The target is a bacterial helix-turn-helix protein, with this sequence: MDKKEKIKQDFGSHLQKLRVSKDLSIRKLASRSNLEYSQVQRIEQGKVNITLSTIHALAEGLEISTAELFTY

The site combines helical residues, including K4, I7, K8, L52, H56, T66 and F70, with loop residues at N49 to T51 and near the C-terminus.

The binder is a nanobody, numbered sequentially rather than by an antibody scheme, and starts as: QVQLQESGGGLVAAGGSLRLSCAASGNLDNVFLMGWYRQAPGKERELVASIEDDGKIAYADSVKGRFTISRDNAKNTVYLAMASLKPEDTAVYYCAAIVLFDDDPDEPDLLPVPYWGQGTQVTVSS

Co-folded model of the target and the binder:
Amino acid sequence: MDKKEKIKQDFGSHLQKLRVSKDLSIRKLASRSNLEYSQVQRIEQGKVNITLSTIHALAEGLEISTAELFTY
Amino acid sequence: QVQLQESGGGLVAAGGSLRLSCAASGNLDNVFLMGWYRQAPGKERELVASIEDDGKIAYADSVKGRFTISRDNAKNTVYLAMASLKPEDTAVYYCAAIVLFDDDPDEPDLLPVPYWGQGTQVTVSS
Repeated sequence: MDKKEKIKQDFGSHLQKLRVSKDLSIRKLASRSNLEYSQVQRIEQGKVNITLSTIHALAEGLEISTAELFTY
Repeated sequence: QVQLQESGGGLVAAGGSLRLSCAASGNLDNVFLMGWYRQAPGKERELVASIEDDGKIAYADSVKGRFTISRDNAKNTVYLAMASLKPEDTAVYYCAAIVLFDDDPDEPDLLPVPYWGQGTQVTVSS
């Protein structure tokens, strides 16, 4: 597995774990983060890089601090 | 590449204080967040405190009012001042730096890459 692909997959898998632990659907997290459903879906699948603003938006939608996105 | 070296851990009595240090070296240009995390035996790693490049600070609820994160940019060092320590604070404490890596100049999005230190043990005796 490419090192860059593993980095994206690890973040995406952790994001999914956090979302599920808060009993949120992809659609609900996207809505709370002001992101598109497909954008959240592709991030969780490890298919895309993300912007800093998207990192902050996801943390806001999950109601966690930004640093909690990186506990994995 | 970022290298992180923690120091300052040890054995301390309940109610005591410790100060952890994390010296960062290597390519630090795109570090957007540095933080302290901890992991006790049989538990998941948890955030303790973080500081973003714009100065925004976050603490875990369990340490608010007792721990203080700070940064010395001249030394590329982040500190965790721990006071009023409790046995529950016993854990391995890890420093982390989160780097936004530009892996493709034709693509505008970035790759968030976490770097970890090797950890320093903090043990608080009752």

All structures and outcomes here are computed predictions, untested by experiment.

## Candidate 1: F101V, L111F

In the binder's CDR3, F101 grazes the target's K4, while L111 rests against K4, I7, K8 and N49. The candidate ranks level with the start, which remains the running best. V101 has no stable partner and F111 loses K8, so the larger ring seems to add nothing.

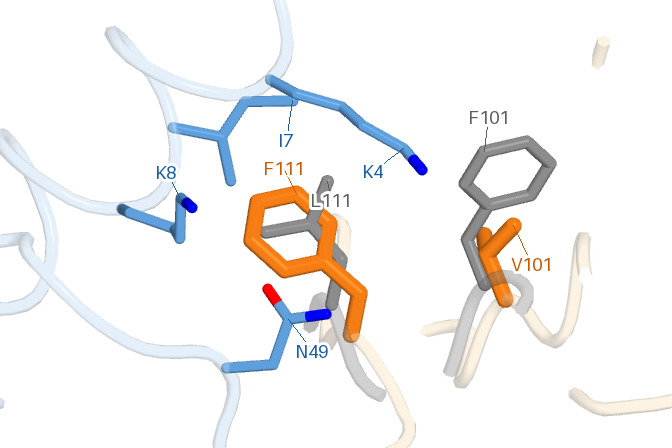
L111F and F101V near K4, I7, K8 and N49, with old side chains gray, new ones orange and target residues blue. Here and below, any dashes link polar atoms that lie close in one sampled model; the description keeps to bonds found in a majority of the models.

## Candidate 2: V113F, P114Y

Further along CDR3, V113 contacts the target's I7 and P114 brushes Y72. Predicted affinity falls sharply. No reliable pose emerges, so any explanation is a guess, but the aromatic rings may not fit.

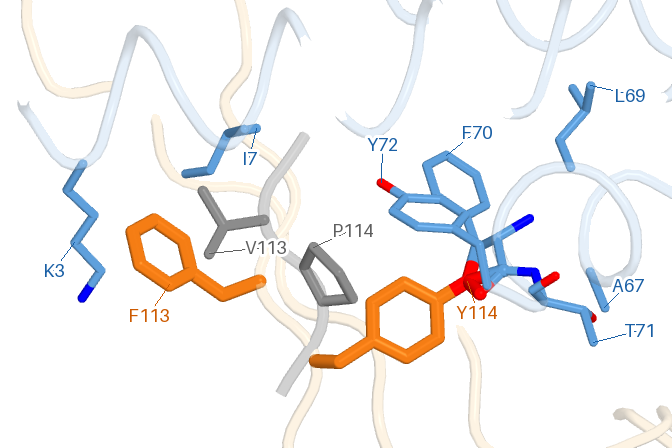
P114Y and V113F near target I7, F70 and Y72.

## Candidate 3: L100F, P112R

CDR3's L100 lies against the target's L52, and P112 against I50, I55 and F70. This pair ranks worse. F100 keeps L52, while R112 trades I50 for L52, and binder D103 loses K4 and N49. A charge probably suits this hydrophobic patch poorly.

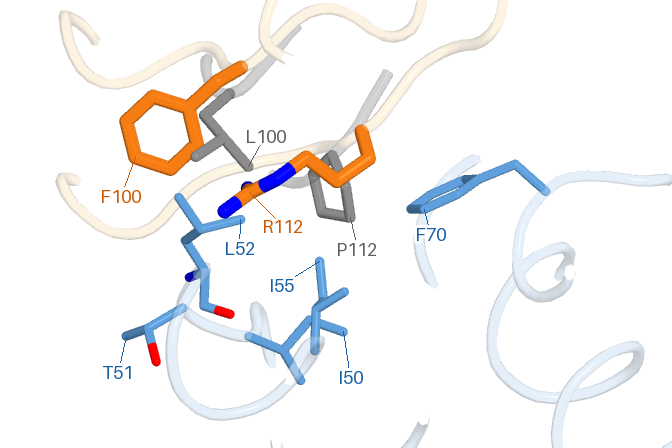
P112R and L100F near target I50, L52, I55 and F70.

## Candidate 4: K56R, L110V

K56 in CDR2 has no lasting contact, and L110 in CDR3 forms a backbone-to-backbone hydrogen bond with the target's I50. The modelled interface improves, making this the running best. R56 reaches target H56, V110 retains the backbone bond, and binder D103 gains a salt bridge to K4. Either swap could be responsible.

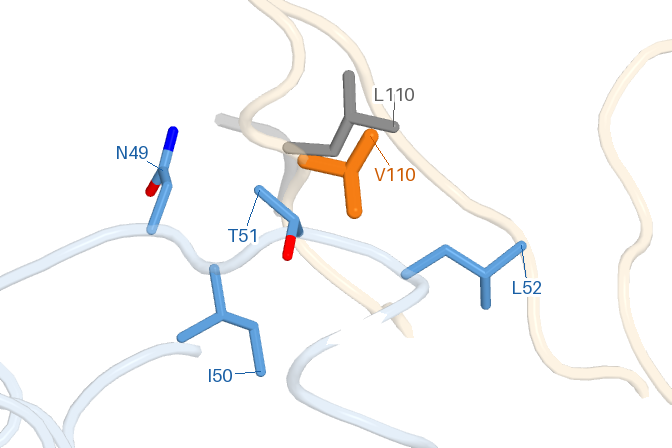
L110V beside target N49 to L52.

## Candidate 5: L100Y, F101H

Here L100 contacts the target's L52, and F101 leans on K4. The swaps are predicted to impair binding and are dropped. Y100 hydrogen-bonds to the T51 and L52 backbone, but H101 disengages and binder D103 loses its bonds to K4 and N49. Extra bulk at 100 may displace the loop.

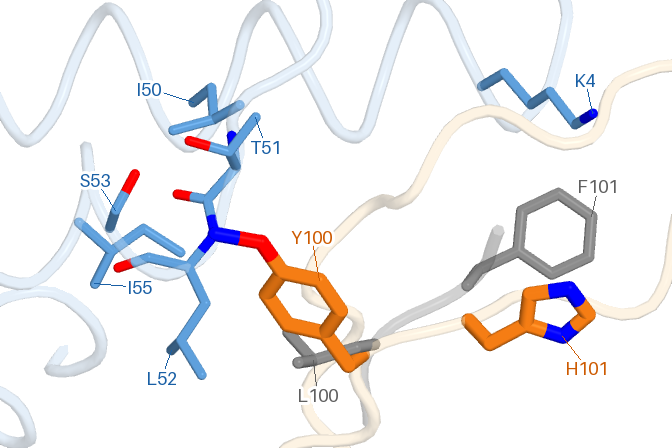
L100Y and F101H near target K4, T51 and L52.

## Candidate 6: L111D, V113D

L111 covers the target's K4, I7 and K8, and V113 touches I7. Predicted affinity holds steady, and the running best stands. D111 merely skims F70 and D113 stays on I7. New contacts from binder P108 and V110 around L52 may offset the losses.

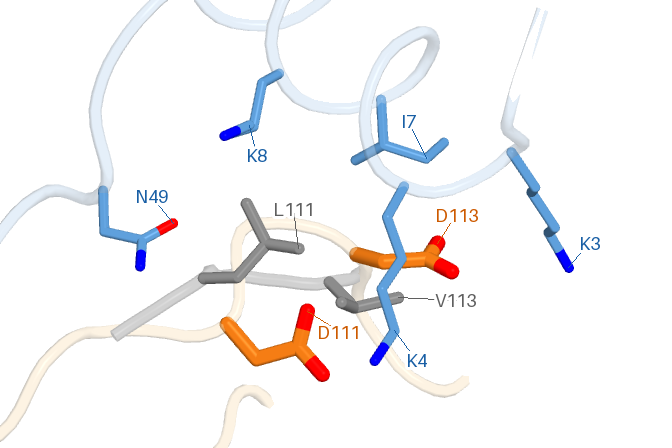
L111D and V113D near target K4, I7 and K8.

## Candidate 7: D109G

CDR3's D109 sits against the target's N49. This lone swap is superior by the score and joins the running best. Glycine hardly touches the target, but binder E107 gains a salt bridge to K8 and a backbone hydrogen bond to N49. Glycine's flexibility and small size plausibly let the loop settle differently.

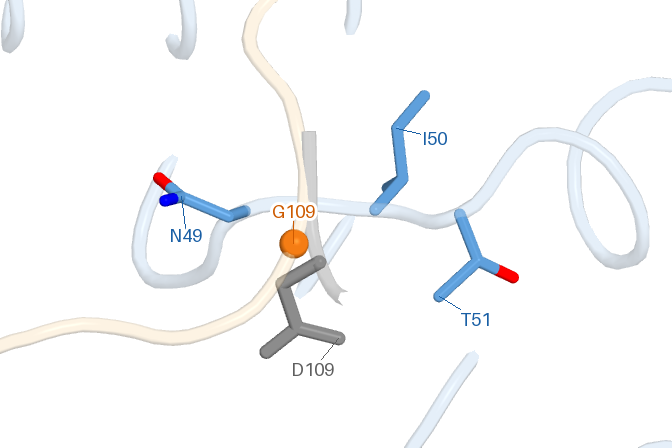
D109G beside target N49, I50 and T51.

## Candidate 8: A58S

A58, in CDR2, just reaches the target's S65. The ranking is essentially unchanged, so alanine stays. Serine makes the same glancing contact, suggesting its hydroxyl has little to do here.

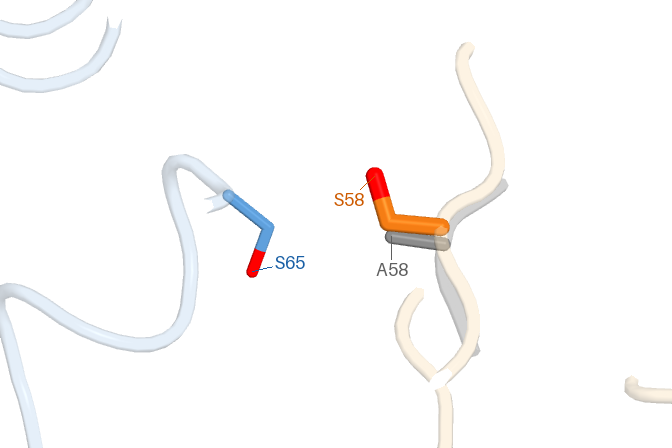
A58S beside target S65.

## Candidate 9: D106N, G109A

In CDR3, D106 has no regular partner, and G109 skims the target's N49 and I50. The modelled interface deteriorates badly. N106 remains unengaged and A109 presses on N49 and I50, while binder E107 loses K8 and N49. The methyl may undo what glycine allowed, though the lost charge could also matter.

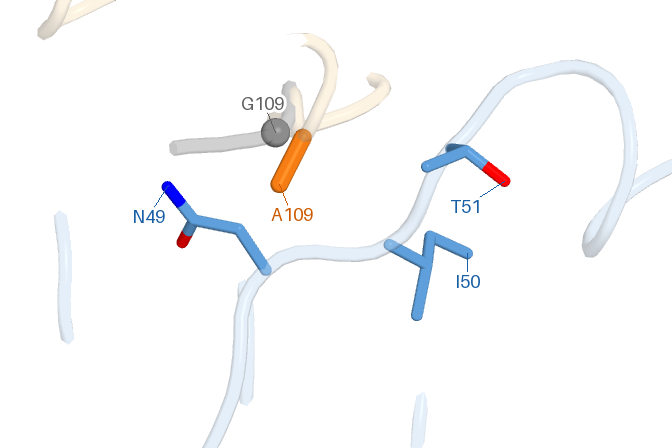
G109A beside target N49, I50 and T51.

## Candidate 10: P108T, P114W

Of these CDR3 prolines, P108 brushes the target's N49 and P114 rests on Y72. The result is far inferior by the score. T108 stays marginal, and W114 moves onto F70. Framework Y37 loses its hydrogen bond to A67, and E44 its salt bridge to K17, perhaps because tryptophan shifts the whole binder.

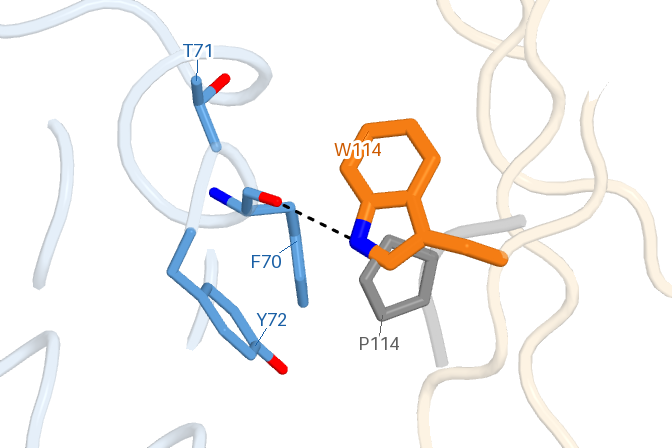
P114W beside target F70, T71 and Y72.

## Candidate 11: D104N, L111V

CDR3's D104 grazes the target's K4, and L111 contacts K4, I7, K8 and N49. Predicted binding barely moves, so neither swap is kept. N104 has no stable contact and V111 keeps only I7 and K8. Position 111 again looks tolerant.

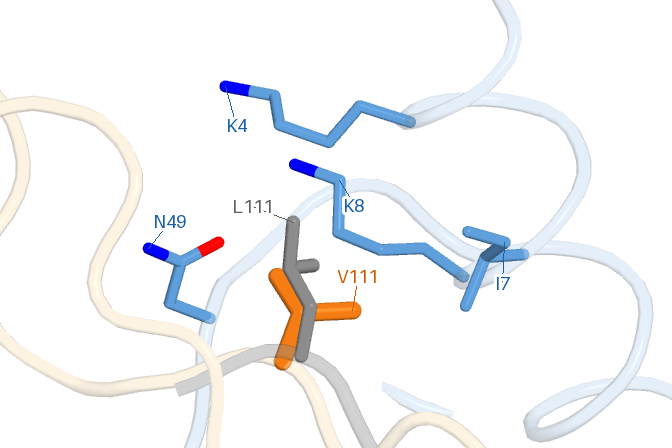
L111V near target K4, I7, K8 and N49.

## Candidate 12: F32S, E107D

F32 in CDR1 nestles against the target's L52, T66 and F70, while E107 pairs with K8 and contacts N49. Predicted affinity falls. D107 preserves the salt bridge and backbone hydrogen bond, though not the packing on N49. S32 loses all its predecessor's contacts, making the missing ring the likelier cause.

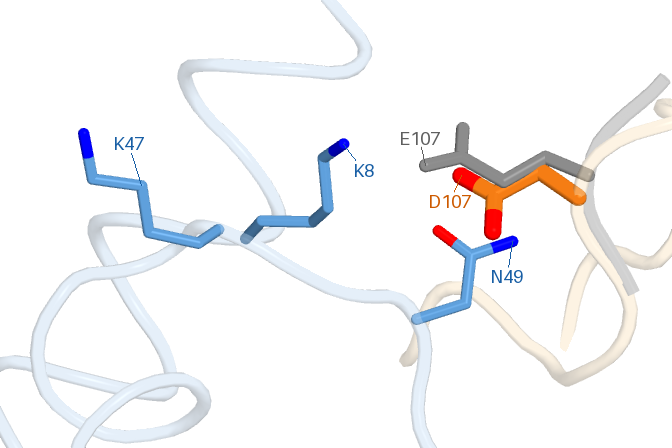
E107D near target K8 and N49.

## Candidate 13: N30G, D104E

N30 in CDR1 makes no lasting contact, and D104 only brushes the target's K4. The candidate ranks better and becomes the running best. Neither new residue holds the target, so any effect is presumably indirect. Binder D103 gains contacts with K4 and N49 as E107 releases N49, which doesn't clearly explain the gain.

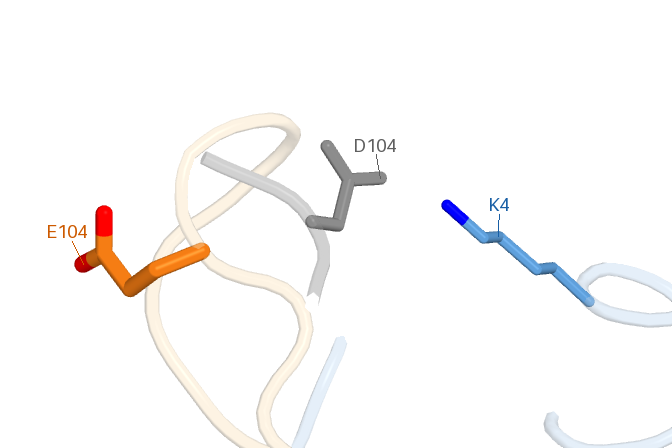
D104E near target K4.

## Candidate 14: L100Y, D103Y

L100 touches the target's L52, while D103 forms a salt bridge with K4 and a hydrogen bond with N49. Predicted affinity drops steeply. Y100 adds a hydrogen bond to the L52 backbone, but Y103 merely leans on K4, and binder D106 also loses its salt bridge there. Leaving that lysine without these acidic partners is probably costly.

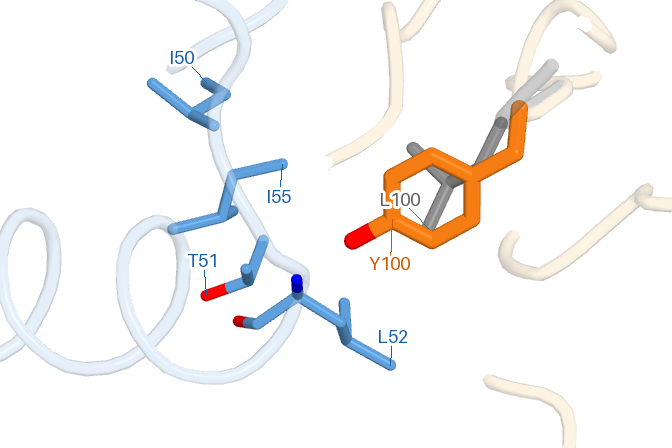
L100Y near target T51, L52 and I55.

## Candidate 15: I98R, V110N

CDR3's I98 lies on the target's F70, and V110 contacts I50 and T51. This pair ranks far worse. R98 hydrogen-bonds to Y72 and the F70 backbone, while N110 keeps only the backbone bond to I50. Binder F32 and L33 both lose T66. The new polar bonds apparently cannot replace hydrophobic packing.

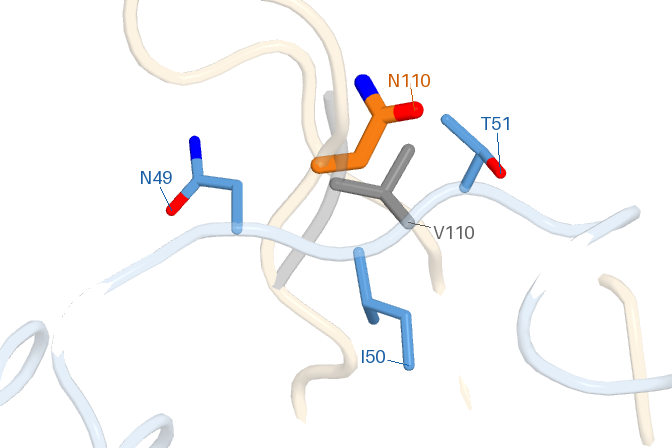
V110N beside target N49, I50 and T51.

## Candidate 16: D103H, P108N

D103 engages the target's K4 and N49, and P108 has a backbone hydrogen bond to N49. The modelled interface deteriorates. Both new residues still bond to N49, but the salt bridges from binder positions 103 and 106 to K4 vanish, again suggesting that charge matters.

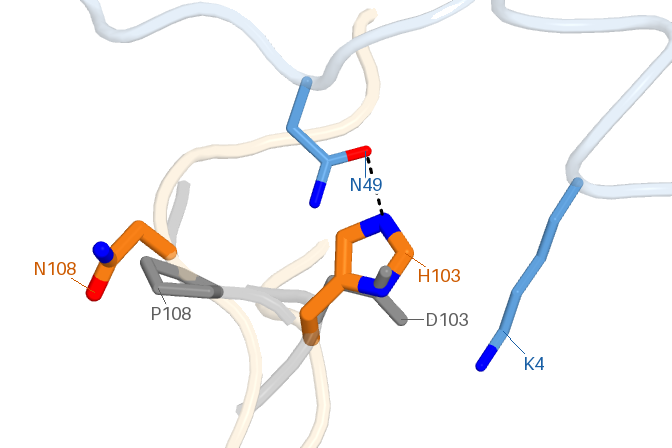
D103H and P108N near target K4 and N49.

## Candidate 17: R56S, G109E

R56 lies against and hydrogen-bonds to the target's H56, while G109 skims N49 and I50. The swaps are predicted to impair binding. S56 loses H56, and E109 presses on N49 and I50 as binder P108 loses its hydrogen bond to N49. Lost reach at 56 and crowding at 109 could both contribute.

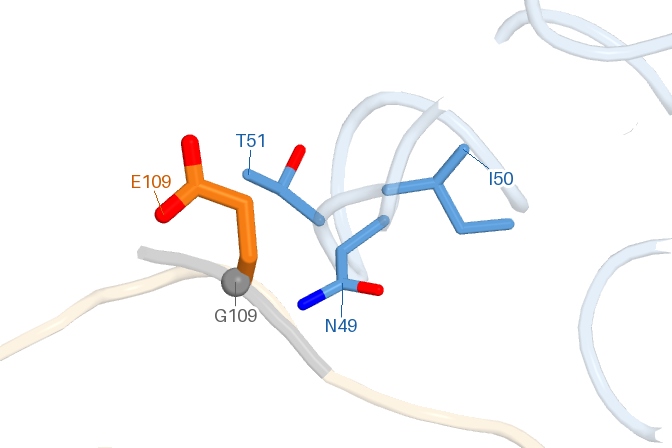
G109E beside target N49, I50 and T51.

## What the predictions favor

The overall best is candidate 13, which carries N30G, K56R, D104E, D109G and L110V. It ranks far better than the start, with a confidently predicted interface: QVQLQESGGGLVAAGGSLRLSCAASGNLDGVFLMGWYRQAPGKERELVASIEDDGRIAYADSVKGRFTISRDNAKNTVYLAMASLKPEDTAVYYCAAIVLFDDEPDEPGVLPVPYWGQGTQVTVSS

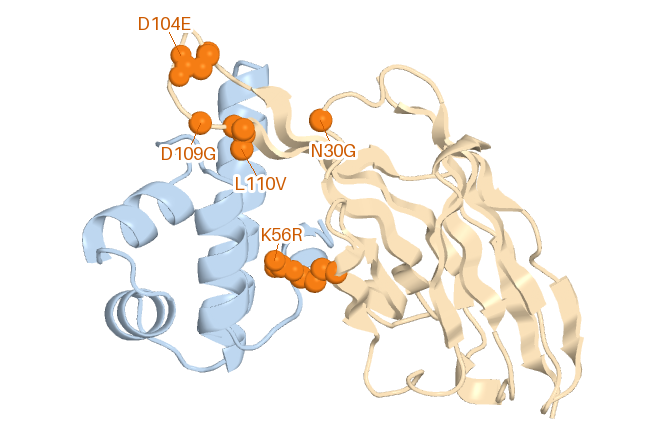
The final complex, with target pale blue, binder pale orange and side chains that differ from the start as orange spheres.

The predictions favor hydrophobic side chains at binder positions 32, 98, 100 and 112, covering the target's I50, L52 and F70. They also favor acidic residues at 103, 106 and 107 facing K4 and K8, and a long hydrogen-bonding side chain such as R56 at target H56. Glycine suits 109, next to V110 and its backbone bond to I50. Binder L33, Y37, E44, L47 and E52 supply further contacts but were never varied, while 58 and 111 appear forgiving.

Candidates fare worse with aromatics at 100 or 114, arginine at 98 or 112, serine at 32, or no acid at 103, so these are best avoided. All were tried alongside another swap, which leaves individual blame uncertain.